A nanobody at this site on an ArsR family transcriptional regulator from a Candidatus Lokiarchaeota archaeon faces a chemically mixed, largely helical surface. Small glycines and serines lie among isoleucines and aromatic rings, alongside lysines and an acidic loop. The problem is to cover the nonpolar patches without burying charged groups that have no partner.

Target sequence: MDNLENITASFLKLLSDPLRLSIIGYLKDNPSSISQIQEDFNLSQSYVSHQLKKLVTAGLIEYVREGKNKIAHIKNENIHKLIGIIKSYVIHLEKQKIQNIANLEKQESIEDFGNFF

Starting nanobody: QVQLAETGGGLVQPGGARTLSCAASESINSFLIMGWYRQAPGKPRELVAEINPEDITVYGDSLKGRFTISRDNAANTVNLQMNNLAPEDTALYYCNAIRDRYGIVTEYWGQGTQVTVSS

A model of the two together, with the target as the first chain:
């Protein structure tokens, strides 16, 4: 039985892969063929095809024919907004961790470790 | 090269208000997040406010609702409205931006603008 929690968890599993996140981000500005993604990410054709198939099946990308080539496009730009919200929250959490560590060390050197984020 | 330029600092009376603006050399919507930080002498730099392109905001704990961050797409600025200013708000205020390009994160800072609340 599929309930909303199971469906949501399966979708989040799709997004839990750093390479798939990078491909989604890449396609925002770079609709691309499998060959273009293969070259730019230095990956095998079969691996790229497999990853794109997962994204198509989930409804996140679609193929559009441009001449002789099949070009991957983001199907609905809202995925970028969703991922952006998640990433901005992740950055916020990482910055709080850095600040909390700095506060605990306030008796030591004031040399700030900086904000990588 | 991304450049962030802060304006709006200066001397202000206690209880007064001031708006800081951060102009960016690229679209403010191209960043994952933009925000304001402040640093008083002898203190660590602390978060004042952050905002993303979807207008989701986060504020630092010590501000008690006196500050509001907003985006102005027409002016291409991120603004910080500061109300009911007190001497403890005296600090150098910095604009910050974070860019994400396919997982590659780059952070940018402005030079800062001084806000001084007279006692």

All structures and outcomes here are computed predictions, and none has been checked by experiment. Numbering runs sequentially along each chain, not by an antibody scheme. Mutations are always in the binder, and each trial is built on and compared with the best design so far, called the reference.

Trial 1 makes Tyr102→Pro in CDR3, where the tyrosine lies against target Gly25 and Tyr26 and hydrogen bonds to Asn30. The variant is expected to be a far weaker binder, and has no reliable placement on the target. Proline removes the aromatic ring and restricts the backbone, either of which could unsettle this loop.

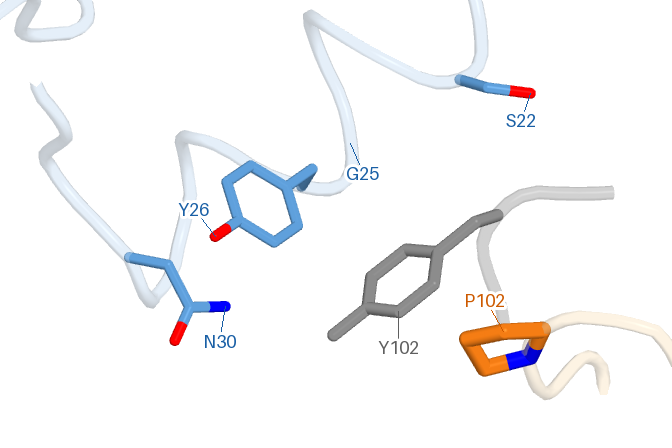
Tyr102→Pro, with the old side chain in gray, the new one in orange, and target Ser22, Gly25, Tyr26 and Asn30 in blue. The close-ups each come from a single predicted structure, whose polar contacts are dashed; the text counts only contacts that most of the models share.

Trial 2 tests Ile33→Phe at a CDR1 residue resting on target Ser88. It comes out far behind in the prediction. No dependable pose emerges, but a plausible reading is that the rigid ring needs more room than the target helix leaves.

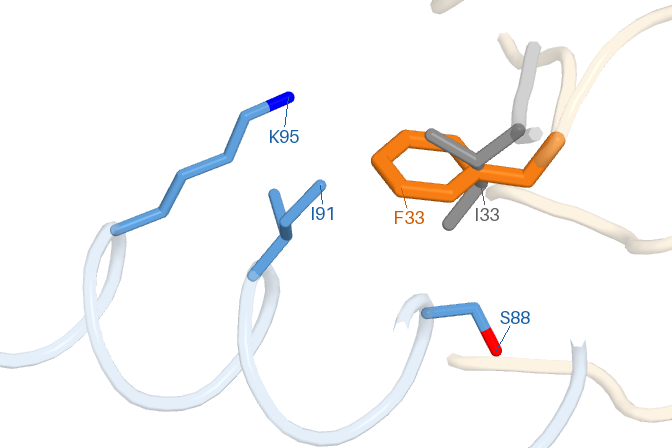
Ile33→Phe beside target Ser88, Ile91 and Lys95.

In trial 3, Glu54→Lys reverses the charge of a CDR2 side chain lying along target Lys81 and Ile85. This is predicted to diminish binding sharply. The new contacts are uncertain, though repulsion from Lys81 is a likely cause.

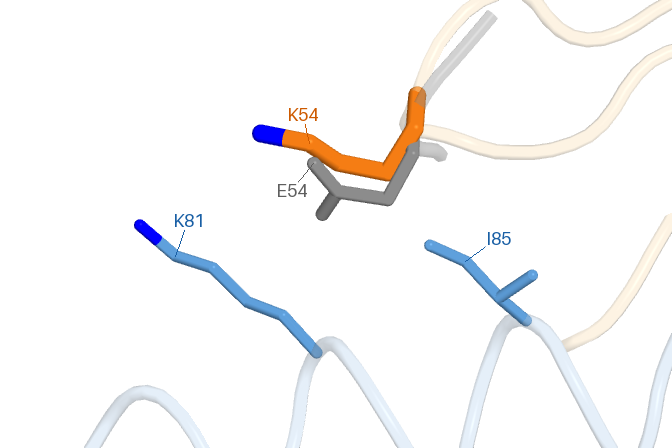
Glu54→Lys with target Lys81 and Ile85.

Trial 4 introduces Leu32→Tyr in CDR1, where leucine fits against target Gly84, Lys87 and Ser88. The prediction puts it far behind, without a trustworthy pose. Glycine lets a partner approach the helix closely, and tyrosine may be too large for that fit.

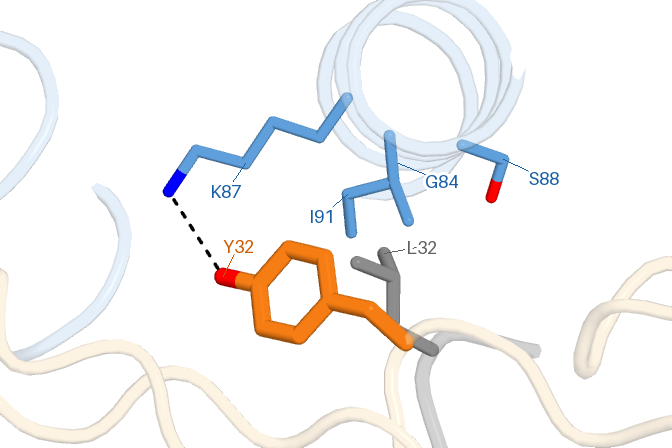
Leu32→Tyr near target Gly84, Lys87, Ser88 and Ile91.

Trial 5, Glu107→Met, replaces a CDR3 residue that forms a salt bridge with target Lys95. The mutation is predicted to boost binding, and this design becomes the reference. Methionine meets target Phe113, while binder Arg45, Val105 and Trp109 gain contacts with target Ile110, Phe117 and Glu111, respectively. Removing a negative charge may let this acidic, partly hydrophobic stretch of the target approach, with binder Glu50 still available to Lys95.

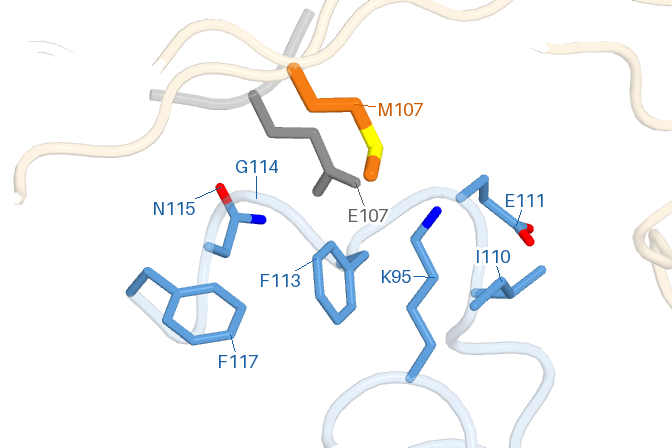
Glu107→Met among target Lys95, Ile110, Glu111, Phe113 and Phe117.

Trial 6 pairs Asn52→Asp with Glu54→Asp in CDR2. The asparagine hydrogen bonds to target Ser88, and the glutamate touches Lys81 and Ile85. A much weaker binder is expected, and its position is unresolved. Burying a charge at 52 or shortening the reach at 54 could be responsible.

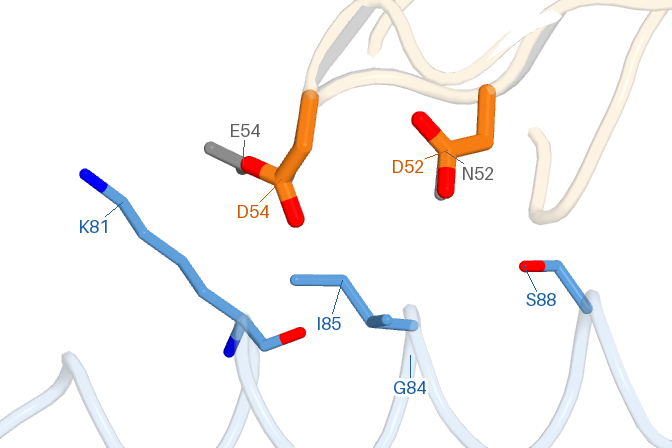
Asn52→Asp and Glu54→Asp, overlaid on the reference pose, with target Lys81, Gly84, Ile85 and Ser88.

Trial 7 combines Glu50→Asp and Asn52→Trp, changing CDR2's salt bridge partner for target Lys95 and its hydrogen bond partner for Ser88. The pair comes out ahead in the prediction and joins Met107 in the reference. Asp50 keeps the salt bridge, and Trp52 spreads over target Ser88, Tyr89 and His92. Binder Pro53 and Ile98 now reach target Gly84 and Ile91, respectively, while Leu32 leaves Ser88. Broader coverage of the helix plausibly helps, although neither mutation can be credited alone.

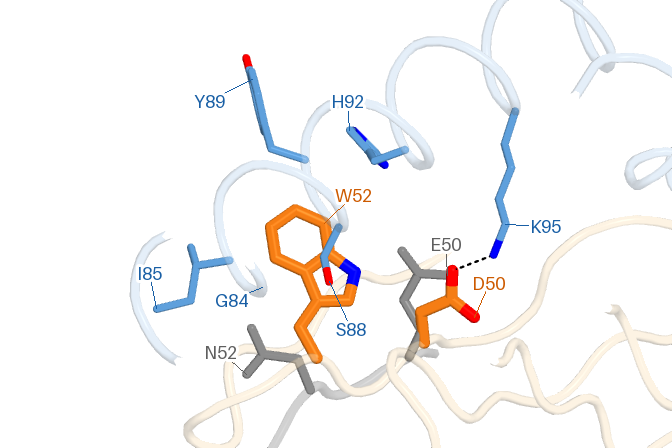
Glu50→Asp and Asn52→Trp facing target Ser88, Tyr89, His92 and Lys95.

In trial 8, Ile56→Val trims a CDR2 side chain that touches target Ile85. Predicted binding is essentially unchanged, so the reference keeps isoleucine. Valine makes no lasting contact with the target, suggesting that this bit of packing contributes little.

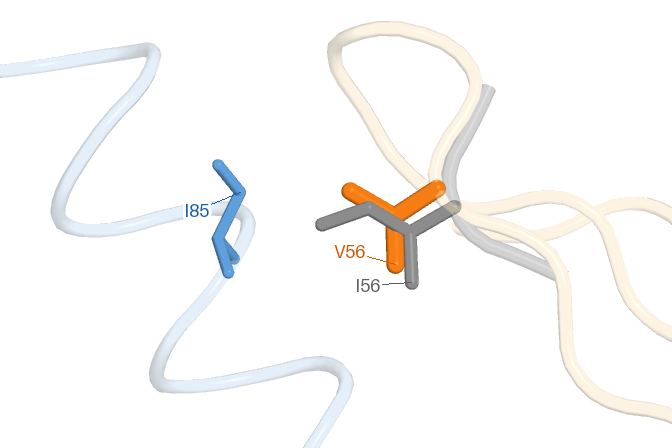
Ile56→Val next to target Ile85.

Trial 9 makes Leu32→Asn and Asp50→Tyr, where the leucine lies on target Gly84 and Lys87 and the aspartate pairs with Lys95. Together they are predicted to diminish binding greatly. The complex is too uncertain to read, but giving up both nonpolar packing and a salt bridge could account for that.

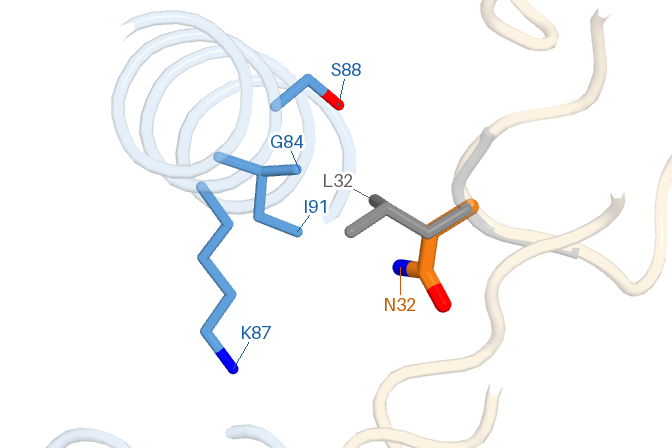
Leu32→Asn, superimposed on the reference pose, near target Gly84, Lys87, Ser88 and Ile91.

Trial 10 joins Ile33→Leu to Asp100→Asn. In the reference, Ile33 contacts target Ser88 and Ile91, and Asp100 in CDR3 forms a salt bridge with Lys87. The variant falls far behind in the prediction and cannot be placed with confidence. Similar as the replacements are in size, altered branching or the lost charge may matter.

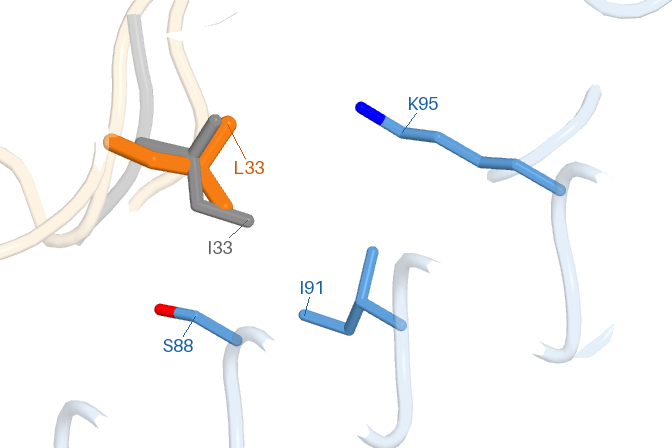
Ile33→Leu, laid onto the reference pose, with target Ser88, Ile91 and Lys95.

Trial 11 brings Leu32→Gln, at the contact with target Gly84 and Lys87, and Glu54→Gln, at the contact with Lys81 and Ile85. The result is expected to be a weaker binder. Gln32 hydrogen bonds to target Ser88 and the Gly84 backbone, Gln54 retains the old packing, and binder Ile98 reaches target Phe113. The new hydrogen bonds may not repay the cost of stripping water from an amide, or the charge at 54 may be missed.

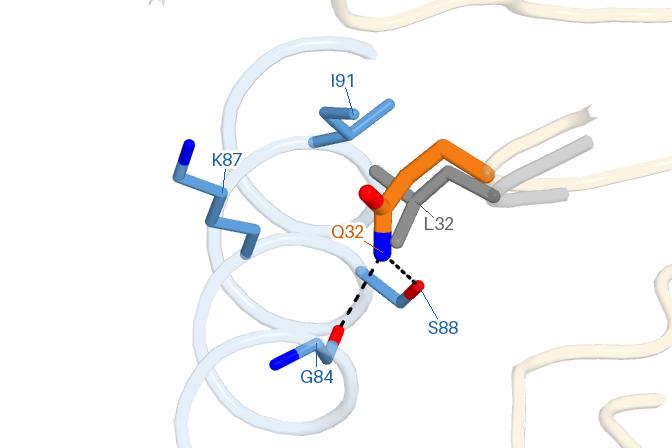
Leu32→Gln against target Gly84, Lys87, Ser88 and Ile91.

Trial 12 applies Pro53→Gln in CDR2 and Met107→Val in CDR3, whose old side chains touch target Gly84 and Phe113, respectively. The prediction is about level, and the reference stands. Gln53 only grazes the helix around Gly84, Val107 has no consistent partner, and binder Arg45 loses target Ile110. This suggests that trial 5 owes more to removing glutamate than to methionine's particular contacts.

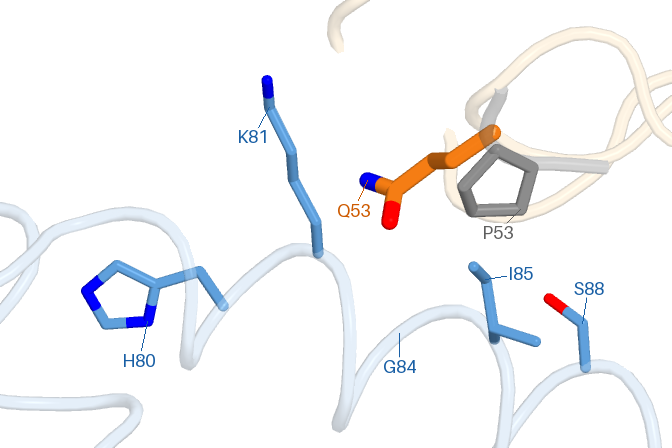
Pro53→Gln with target His80, Lys81, Gly84 and Ile85.

In trial 13, Asp50→Asn puts a neutral amide in place of the carboxylate paired with target Lys95. This single mutation is predicted to diminish binding severely. Asn50 holds no stable contact, and binder framework residues Tyr37 and Arg45 both lose their packing against target Ile110. Since the shape hardly changes, charge is probably what anchors this region.

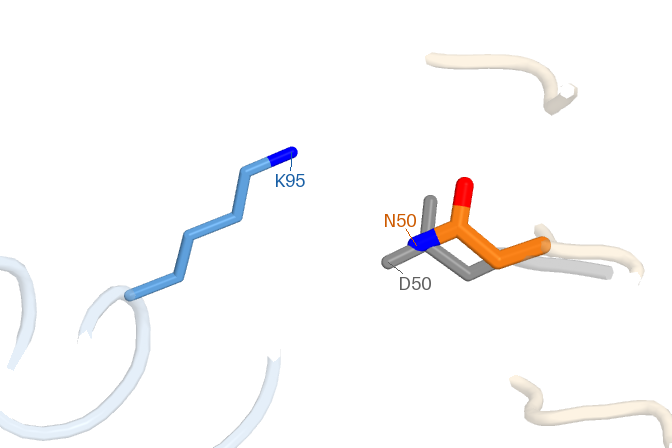
Asp50→Asn beside target Lys95.

Trial 14 couples Pro53→Gln with Tyr102→Leu. The proline sits on target Gly84, and the tyrosine now covers Ser22, Gly25 and Tyr26. Expected binding stays about the same, and neither mutation is kept. Leu102 still meets Gly25 and Tyr26, Gln53 brushes the surface, and binder Glu54 gains a salt bridge with target Lys81. Nonpolar packing at 102 apparently can do without an aromatic ring.

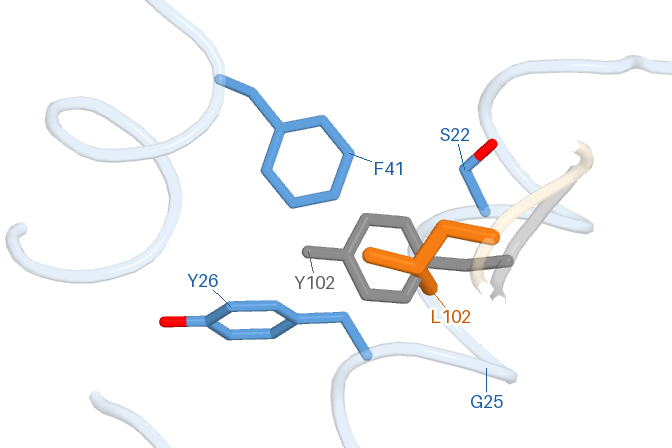
Tyr102→Leu near target Ser22, Gly25, Tyr26 and Phe41.

Trial 15 makes Leu32→Lys, at the contact with target Gly84 and Lys87, and Tyr102→Lys, at the patch of Ser22, Gly25 and Tyr26. It comes out far behind in the prediction, with no credible binding geometry. Both mutations put charge where uncharged side chains pack, and Lys32 may also be repelled by target Lys87.

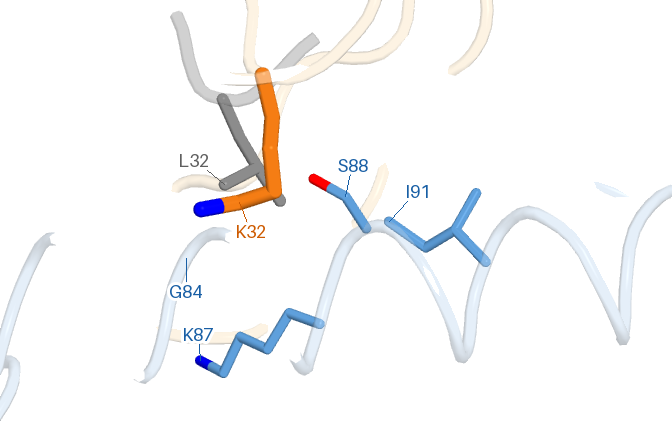
Leu32→Lys, overlaid on the reference pose, beside target Gly84, Lys87, Ser88 and Ile91.

Trial 16 changes neighbors, Trp52→Tyr and Pro53→Ser. The tryptophan spans target Ser88, Tyr89 and His92, and the proline meets Gly84. A weaker binder is expected. Tyr52 touches Ser88 and hydrogen bonds to its backbone but loses Tyr89 and His92, while Ser53 skims Gly84 and Ile85. The smaller ring is the likelier cause, given the tolerance at 53 elsewhere, though the trial does not isolate it.

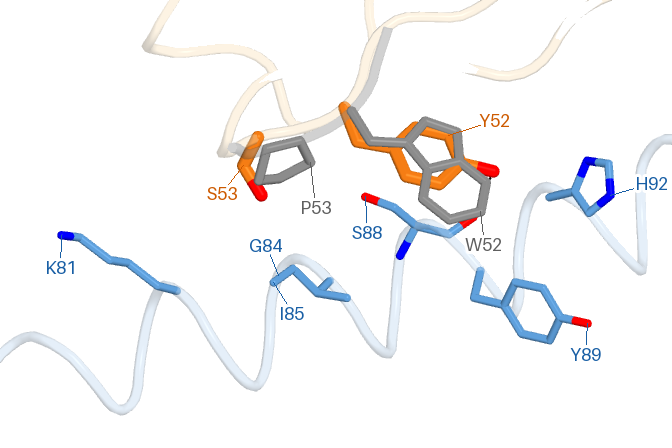
Trp52→Tyr and Pro53→Ser along target Gly84, Ile85, Ser88, Tyr89 and His92.

In trial 17, Asp50→Glu and Asp100→Gln alter the salt bridge partners of target Lys95 and Lys87, respectively. The design comes out behind in the prediction. Glu50 preserves its bridge, whereas Gln100 lies against Lys87 with a hydrogen bond instead. Losing that charge pair is a reasonable explanation, although the longer acid at 50 may also fit less well.

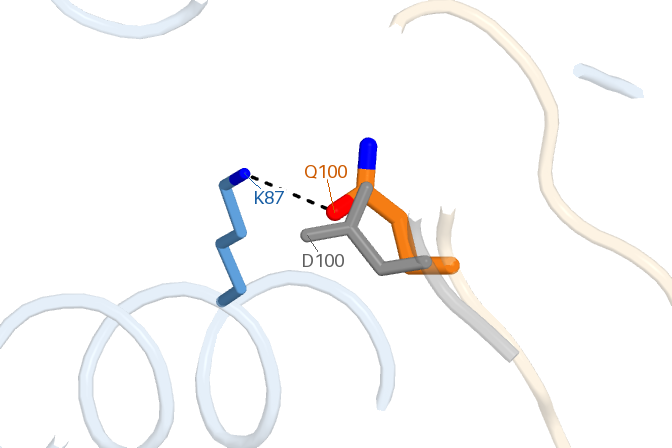
Asp100→Gln with target Lys87.

Trial 18 tests Pro53→Met, over target Gly84, with Gly103→Thr, at a CDR3 residue in only glancing contact with target Lys87. Predicted binding hardly moves, leaving the reference in place. Met53 rests on target Lys81 and Gly84, Thr103 just reaches Ser22, and binder Glu54 gains a salt bridge with Lys81. The contacts do not explain why these additions bring no benefit.

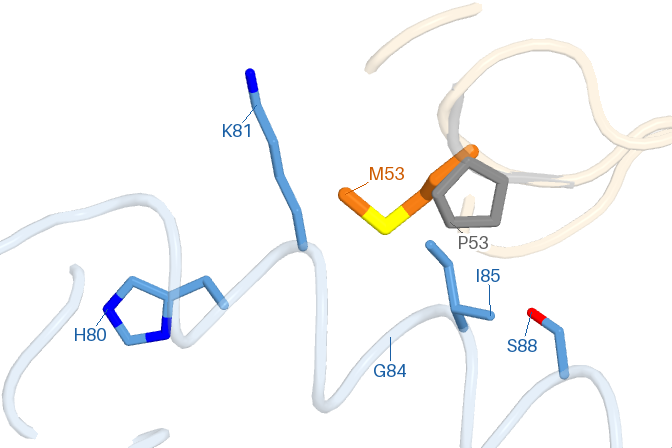
Pro53→Met among target His80, Lys81, Gly84, Ile85 and Ser88.

The best design overall is that of trial 7, carrying Glu50→Asp, Asn52→Trp and Glu107→Met. It is expected to be a far stronger binder than the starting nanobody, and its interface is modelled with confidence.

Final sequence: QVQLAETGGGLVQPGGARTLSCAASESINSFLIMGWYRQAPGKPRELVADIWPEDITVYGDSLKGRFTISRDNAANTVNLQMNNLAPEDTALYYCNAIRDRYGIVTMYWGQGTQVTVSS

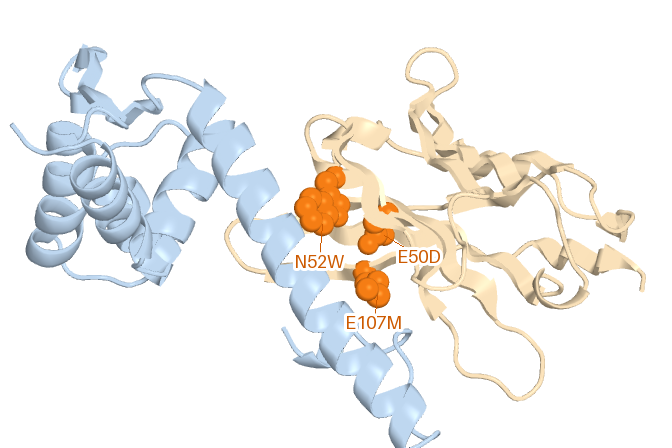
The whole final complex, with the target in pale blue, the binder in pale orange and the side chains that differ from the start as orange spheres.

The predictions favor a binder that covers the target helix from Lys81 to Lys95 with closely fitting nonpolar side chains and offers acids to its lysines. The clearest need is a carboxylate at binder position 50 for target Lys95. Glu54 near target Lys81 and Asp100 against Lys87 also appear worth keeping, although the evidence for Asp100 comes only from paired mutations. For packing, the favored set is Leu32, Ile33 and a broad ring, tryptophan, at 52.

Away from that helix, the predictions prefer an uncharged residue such as methionine or valine at binder position 107, and tyrosine or leucine at 102 against target Gly25 and Tyr26. Positions 53, 56 and 103 accept some variation without evident gain. The changes to avoid are neutralizing 50, lysine at 54, aromatic bulk at 32 or 33 and proline at 102, and probably also polar side chains at 32, even when they add hydrogen bonds.